The target is a phosphopantetheine-binding protein from Actinomycetes, possibly just one domain of it.

Target sequence: MDGLPLTSSGKLDRNALPAPEQSTTATGRGPRDHTEEVLCRLFAELLGVDEVGIDVDFFEHGGHSLLATRLIGRIRKELKVDVKVTMVFRSPTVAQLAAQIEKLSTSSRPQLRPMNV

Starting nanobody, numbered sequentially along the chain: QVQLVESGGGLVQAGGSLRLSCTASGRTFDILSMAWFRQAPGKEREFLATVMWDSGRTYYMDSVKGRFTISRDKGKNTVYLQMDSLKPEDTAVYYCTALEPDYDGELYWGQGTQVTVSS

Structure prediction before any mutation:
């Protein structure tokens, strides 16, 4: 199963360019920050679709163990965080995973919570 | 070291059934998920189904949904693939895989077991 080209927008390569209009997932919410933008792109690439919304569950849309290990490698390379594969299994949507990645960034800080104390 | 041993392959007539098993053995390790892939001659390896080890939740590719059933026995560290309504195009080497928690780069793979479906 393949055939999900990323170059479906704006190209003039014949009318294949009528840019296959691939629908987003059921929720369709778009990324809200840079981390979510990167994760949406990585999910789409690995799942073989044109785009994904931030509420798409990686495993319900064709993800599996091999793709999860590839996802982790890409995240480490592109976002420079040490994400573990269990995090993908526990937080399988872009929105959830991005929130966990944010926690990794803050967990290396002192335990001060300036807004709560 | 973890080893995966598949069994249950063989020759079967179209319309028949086979049950594959794959047992993970070796030093103590946790399993996050196990999965089945297959590879027909001249083709790329194809994902078929996976089971999440703790929850038992399963996911299938559309090409096998309804015909194949993945299941696991946690006490035996064994995953199964029940294959019903077999077709000649199911002929392939079938591989199981296992993923540990916090594993960072490689899945464990079995040696594969041949399934041949004759018409």
């Amino acid at each position: 199963m393949d055939g999900l080209p990323l170059t479906s927008s704006g190209k003039l390569d014949r009318n294949a360019l009528p840019a296959p209009e691939q629908s987003t997932t059921a929720t369709g919410r778009g990324p809200r920050d840079h981390t979510e933008e990167v994760l949406c792109r990585l999910f789409a690439e690995l799942l073989g679709v044109d785009e994904v919304g931030i509420d798409v569950d990686f495993f319900e849309h064709g993800g599996h163990s091999l793709l999860a290990t590839r996802l982790i490698g890409r995240i480490r390379k592109e976002l420079k965080v040490d994400v573990k594969v269990t995090m993908v299994f526990r937080s399988p949507t872009v929105a959830q995973l991005a929130a966990q990645i944010e926690k990794l960034s803050t967990s290396s800080r002192p335990q001060l919570r300036p807004m709560n104390v | 070291q973890v080893q995966l041993v598949e069994s249950g392959g063989g020759l079967v007539q179209a319309g028949g059934s086979l049950r594959l098993s794959c047992t993970a053995s070796g030093r103590t390790f946790d399993i996050l998920s196990m999965a089945w892939f297959r590879q027909a001659p001249g083709k790329e390896r194809e994902f078929l189904a996976t089971v999440m080890w703790d929850s038992g939740r399963t996911y299938y590719m559309d090409s096998v949904k309804g015909r194949f059933t993945i299941s696991r026995d946690k006490g035996k560290n064994t995953v199964y693939l029940q294959m019903d309504s077999l077709k000649p195009e199911d002929t392939a080497v079938y591989y199981c895989t296992a993923l540990e928690p916090d594993y960072d780069g490689e899945l464990y793979w079995g040696q594969g077991t041949q399934v041949t479906v004759s018409s």

All structures and effects below come from computational prediction and may not reflect real binding.

The first mutant is L99P+P101L+D102N, all in the nanobody's CDR3. Leu99 rests against the target's Ser65 and Phe89, Pro101 lies on its Thr86, and Asp102 makes no consistent contact. The takeaway is that predicted binding deteriorates badly. No reliable bound arrangement emerges, so there are no new contacts to inspect. Moving a proline may reshape the loop while disturbing two contact residues, but the three mutations can't be judged separately.

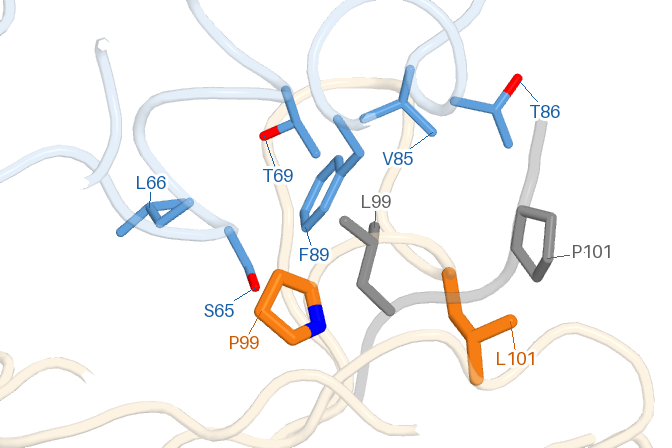
L99P+P101L is overlaid on the earlier pose near target Ser65, Thr86 and Phe89, with old side chains gray, new ones orange and target residues blue. The close-ups each come from a single predicted structure, whose polar contacts are dashed; the text goes by what most predictions agree on, which may be fewer bonds.

M52T+Y59I changes CDR2, where Met52 contacts the target's Phe59 and Phe89, and the binder's Tyr59 lies against target Phe59 and Glu60. The predicted consequence is greatly weakened binding. The mutant has no convincing placement on the target. Both replacements are shorter and beta-branched, so they may fail to reach across these aromatic rings.

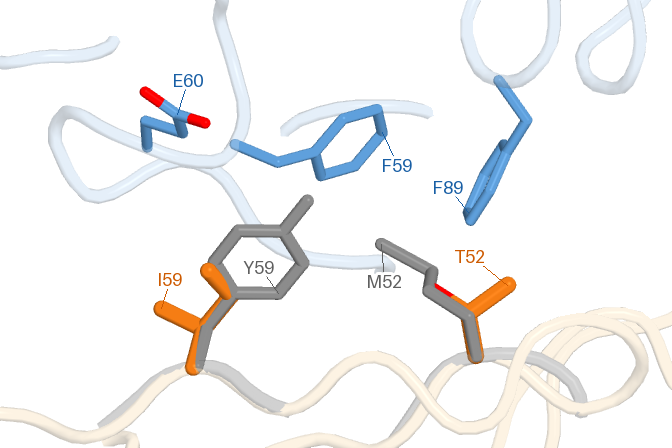
M52T+Y59I is overlaid on the earlier pose beside target Phe59, Glu60 and Phe89.

S33D sits in CDR1, where Ser33 hydrogen-bonds to the target's Ser65 and touches its Phe89. Predicted affinity goes up, and S33D is carried forward as the running best. Asp33 keeps both interactions, so the contacts alone don't explain the gain. One possibility is that a carboxylate makes a stronger hydrogen-bond acceptor for Ser65 while remaining small enough to fit beside the ring.

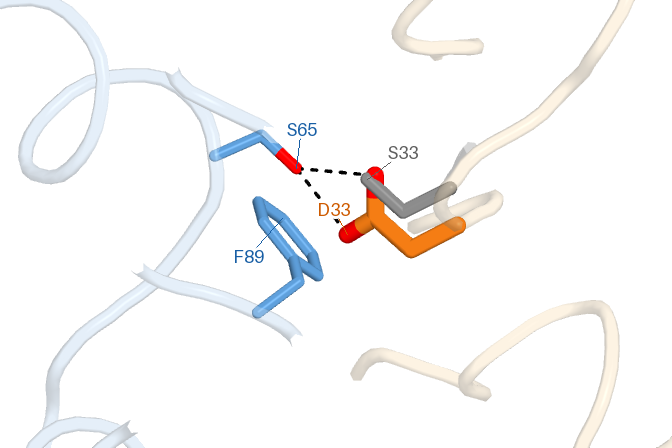
S33D is shown with target Ser65 and Phe89.

L99Y+D104Q alters two CDR3 contacts. In the running best, Leu99 touches the target's Ser65, Val85 and Phe89, while Asp104 forms a salt bridge with its Arg76. When you put this pair into the binder, expected affinity falls sharply. The position of the nanobody becomes uncertain. Tyrosine may be too bulky for the leucine's spot, and neutral glutamine cannot form a salt bridge, so either could be responsible.

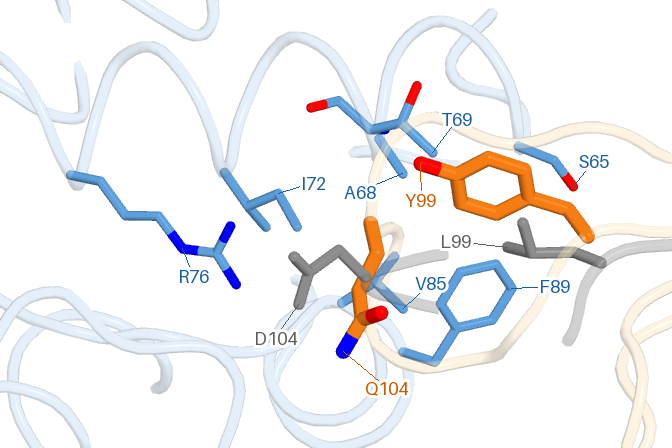
L99Y+D104Q is overlaid on the earlier pose near target Ser65, Arg76, Val85 and Phe89.

L32G removes a CDR1 side chain that covers the target's Val85, Thr86 and Phe89. The binder with L32G is predicted to fall far short of the running best. It no longer settles into a well-defined complex. Since this is a single mutation, we can say position 32 matters. Glycine probably leaves a largely hydrophobic helical patch uncovered, and it may loosen the loop as well.

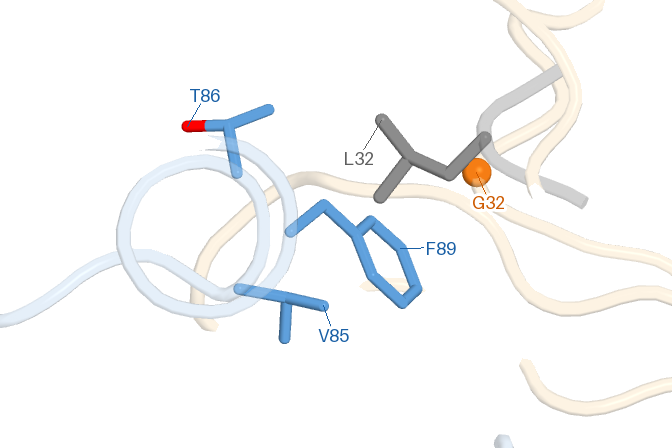
L32G is shown against target Val85, Thr86 and Phe89.

L32V+Y59D replaces that same leucine along with the binder's Tyr59, which leans on target Phe59 and Glu60. For this pair, computed binding is much lower. No dependable binding mode turns up. Valine is hydrophobic but has less reach than leucine, while aspartate discards an aromatic ring and would bring negative charge close to the target's Glu60. Both are plausible causes.

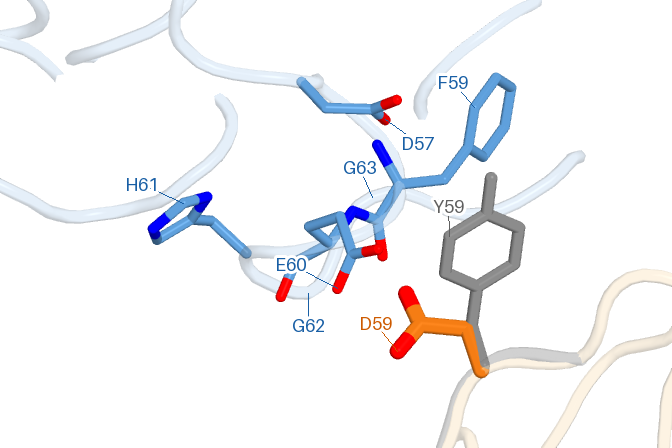
Y59D from L32V+Y59D is overlaid on the earlier pose near target Asp57, Phe59 and Glu60.

In D33F+Y59P, the binder's Asp33 starts out hydrogen-bonded to target Ser65 and touching Phe89, and its Tyr59 contacts target Phe59 and Glu60. Here the upshot is a severe deterioration in predicted binding. The complex is too uncertain to read contacts from. Phenylalanine cannot keep the side-chain hydrogen bond, and proline both removes the aromatic ring at 59 and could distort the backbone there.

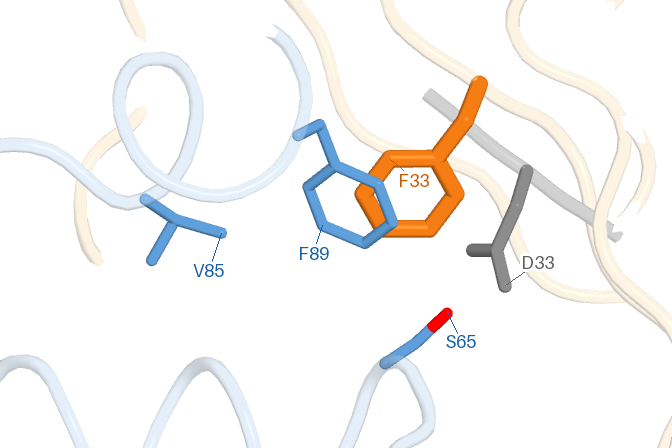
D33F from D33F+Y59P is shown with target Ser65, Val85 and Phe89.

L32Y puts an aromatic ring in place of the leucine lying on the target's Val85, Thr86 and Phe89. The expected consequence is far weaker binding, with no trustworthy docked structure. Taken with L32G, this suggests that the patch needs a particular size and shape. Glycine would offer too little surface, whereas a long, flat tyrosine may not fit where the branched leucine does.

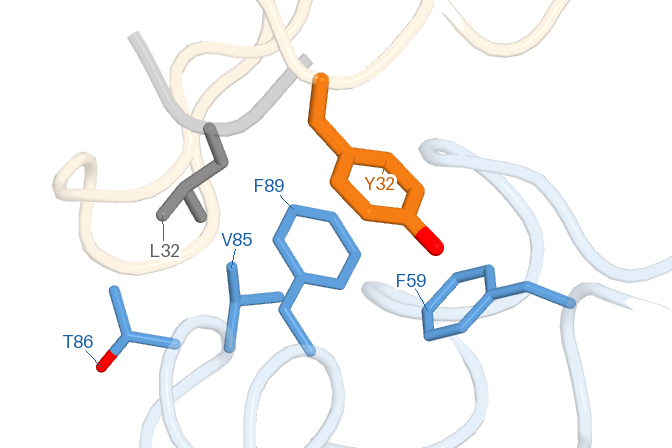
L32Y is shown with target Phe59, Val85, Thr86 and Phe89.

L32M+R57H combines another change at Leu32, over target Val85, Thr86 and Phe89, with one at CDR2's Arg57, which forms a salt bridge with target Glu60. Predicted affinity drops steeply, and the nanobody finds no clear seat on the target. Methionine is close to leucine in size but unbranched and more flexible, while histidine is shorter than arginine and mostly neutral. With both changed, this doesn't establish that methionine alone is unacceptable.

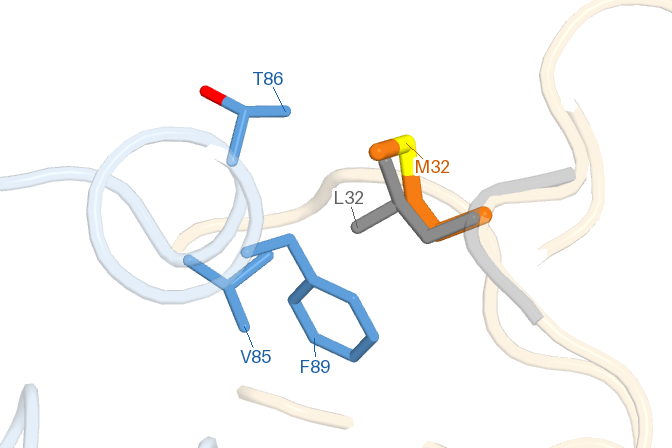
L32M from L32M+R57H is overlaid on the earlier pose at target Val85, Thr86 and Phe89.

D33Y+D104Q changes two of the binder's aspartates. Asp33 hydrogen-bonds to target Ser65 next to Phe89, and Asp104 pairs with target Arg76. With these mutations in the binder, modelled affinity falls a long way. Again, the bound geometry is unresolved. Tyrosine may crowd a site that accommodates serine and aspartate, and glutamine gives up the charge pairing. Both mutants containing D104Q fare badly, but each also introduces a tyrosine elsewhere, which leaves the blame open.

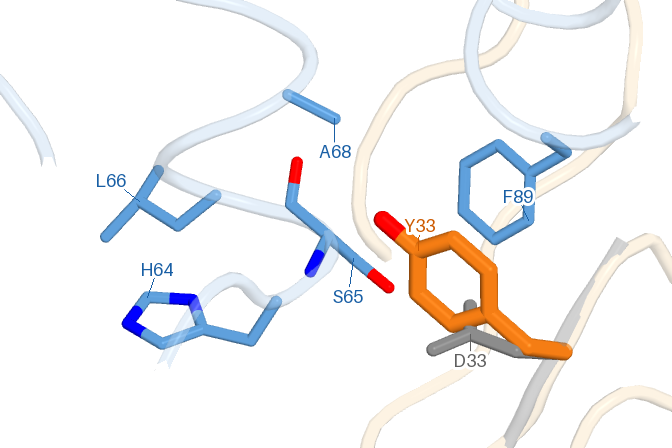
D33Y from D33Y+D104Q is overlaid on the earlier pose near target His64, Ser65, Leu66 and Phe89.

R57N changes only the binder's Arg57, the salt-bridge partner of target Glu60. This binder is predicted to underperform the running best. Asn57 makes no lasting contact with the target, presumably because it is too short and has no charge. Losing the bridge is the likely cost, although the decline is milder than the others so far.

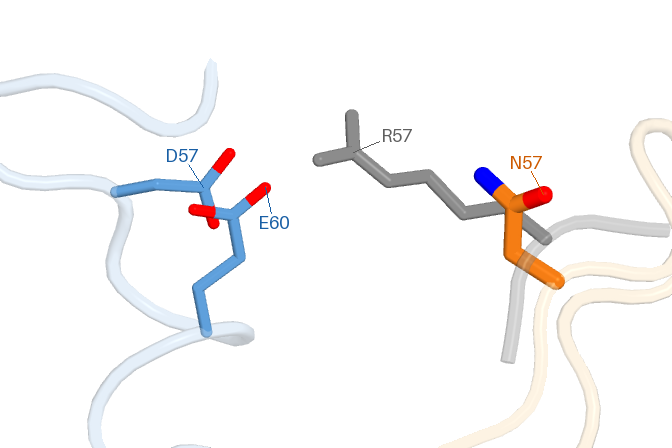
R57N is shown near target Asp57 and Glu60.

Y59A+L99I replaces the binder's Tyr59, on target Phe59 and Glu60, and its Leu99, on target Ser65, Val85 and Phe89. For this mutant, expected binding is far lower. Ala59 only grazes the target's Phe59, and Ile99 keeps Val85 and Phe89 but loses Ser65. The salt bridge from binder Arg57 to target Glu60 also disappears, even though the arginine is unchanged. The tyrosine may have helped hold that side of the interface together, but the isoleucine could contribute to the loss too.

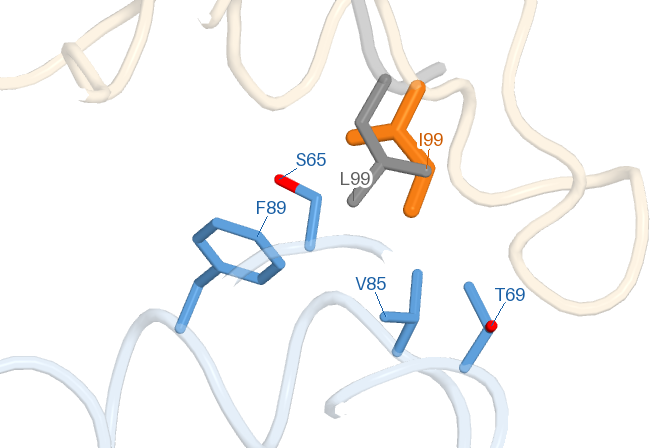
L99I from Y59A+L99I is shown with target Ser65, Thr69, Val85 and Phe89.

M52F+R57K is a CDR2 pair, replacing the methionine on target Phe59 and Phe89 and the arginine paired with target Glu60. The takeaway this time is that predicted binding improves, and both mutations join S33D in the running best.

Phe52 contacts the same two target phenylalanines, while Lys57 has no persistent partner. A rigid aromatic ring may fit against those rings better than methionine does, though M52F is never tested alone. The salt bridge is evidently dispensable in this combination. Better packing might offset the sort of cost seen with R57N, or lysine's charge might still help near the target's acidic residues.

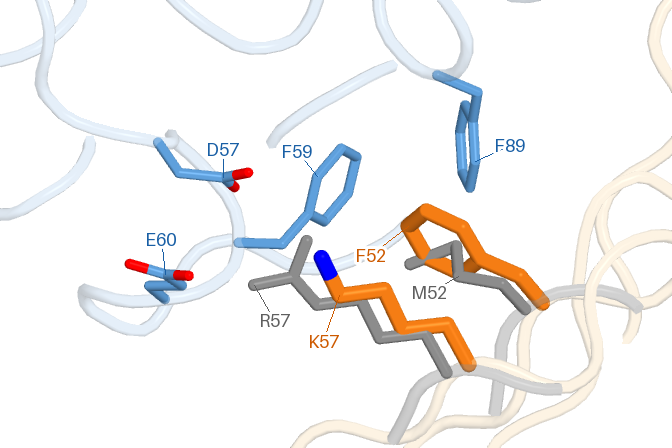
M52F+R57K is shown with target Asp57, Phe59, Glu60 and Phe89.

F52R+D104I+L107E changes three binder contacts: Phe52 on target Phe59 and Phe89, Asp104 paired with target Arg76, and CDR3's Leu107 on target Ser65 and Leu66. The computed consequence is drastically weakened binding, without a credible bound structure. Arginine and glutamate would put charges against hydrophobic side chains, and isoleucine would leave Arg76 without its partner. Any of these mismatches could matter.

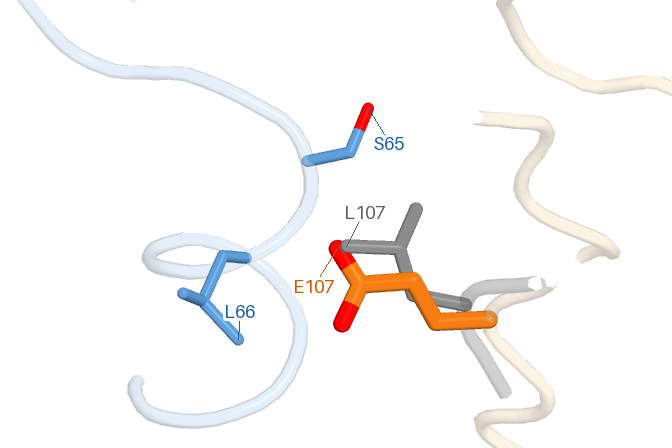
L107E from F52R+D104I+L107E is overlaid on the earlier pose beside target Ser65 and Leu66.

F52N+Y59F replaces the binder's ring on target Phe59 and Phe89, and removes the hydroxyl from its tyrosine on target Phe59 and Glu60. Predicted affinity goes down heavily, and the two proteins have no well-supported arrangement. Small, polar asparagine looks like the poorer match, since methionine and phenylalanine both offer a broad nonpolar surface at 52. Still, this pair can't tell us whether losing the hydroxyl is harmless.

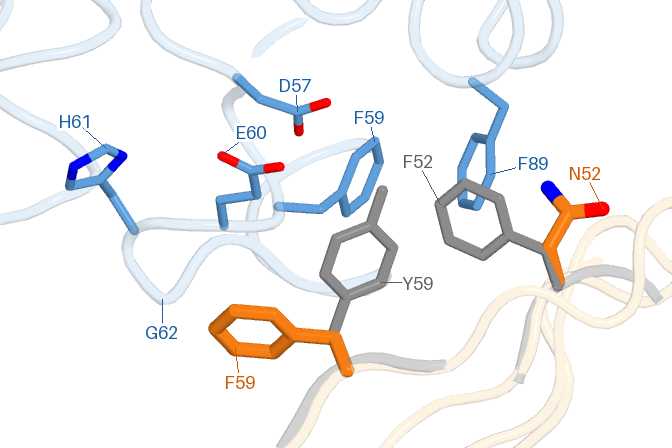
F52N+Y59F is overlaid on the earlier pose near target Phe59, Glu60 and Phe89.

F29S+E106I+L107F spans CDR1 and CDR3. The binder's Phe29 and Glu106 have no regular contact with the target, while Leu107 lies on target Ser65 and Leu66. When you put these three into the binder, predicted affinity rises, and all are kept.

Ser29 and Ile106 likewise make no consistent contact, and Phe107 has the same partners as the leucine did. The larger ring may cover the target's Leu66 more fully, but the other two mutations could act indirectly through loop shape, so none gets individual credit.

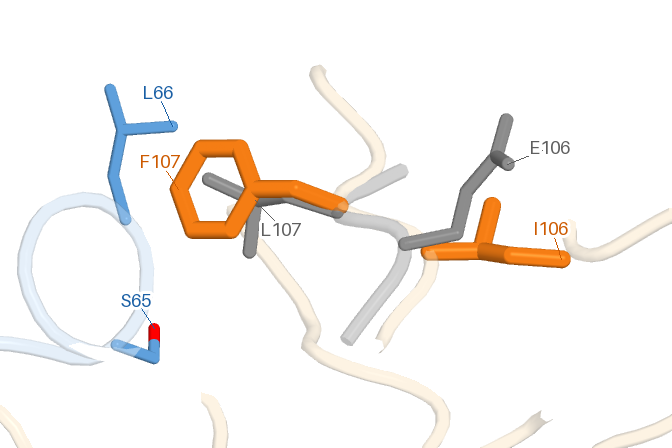
E106I and L107F are shown near target Ser65 and Leu66.

The best design overall is F29S+S33D+M52F+R57K+E106I+L107F. It is predicted to bind far better than the starting nanobody, with a confidently modelled interface.

Its sequence: QVQLVESGGGLVQAGGSLRLSCTASGRTSDILDMAWFRQAPGKEREFLATVFWDSGKTYYMDSVKGRFTISRDKGKNTVYLQMDSLKPEDTAVYYCTALEPDYDGIFYWGQGTQVTVSS

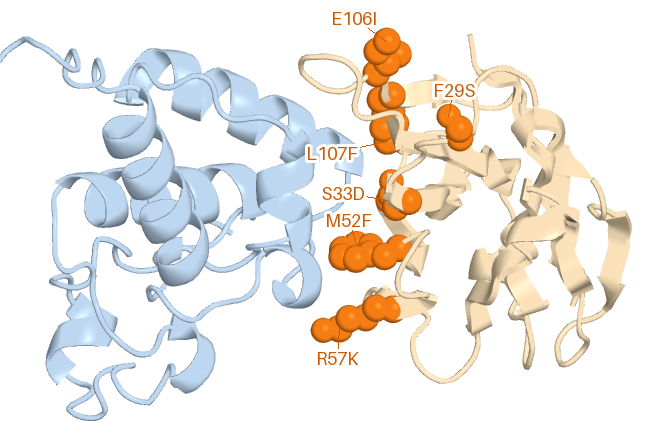
The whole final complex has the target in pale blue, the binder in pale orange and the side chains that differ from the start as orange spheres.

For this target, the predictions favor well-fitted hydrophobic packing around its Phe89, which the binder's Leu32, Asp33, Phe52 and Leu99 all touch. Leucine is the preferred residue among those tried at 32 and 99. In the best design, Leu32 also covers target Thr86, as does Pro101, and Leu99 reaches target Ser65, Thr69 and Val85. Aromatic side chains suit the flanks, with Phe52 and Tyr59 on the target's Phe59, and Phe107 on its Ser65 and Leu66. The framework's Phe37 and Phe47, which are never varied, lie against target His64.

On the polar side, the predictions favor a small hydrogen-bonding residue at binder position 33, with aspartate ahead of serine as a partner for target Ser65. The best design also retains Asp104 opposite target Arg76, whereas the salt bridge from position 57 to target Glu60 can be given up in the right combination.

The clearest things to avoid are glycine or tyrosine at 32 and, less severely, asparagine at 57, since each is predicted to weaken binding on its own. The combined mutants also argue, less directly, against bulky rings at 33, polar or charged residues at 52, a negative charge at 107, and replacing Tyr59, Leu99 or Asp104.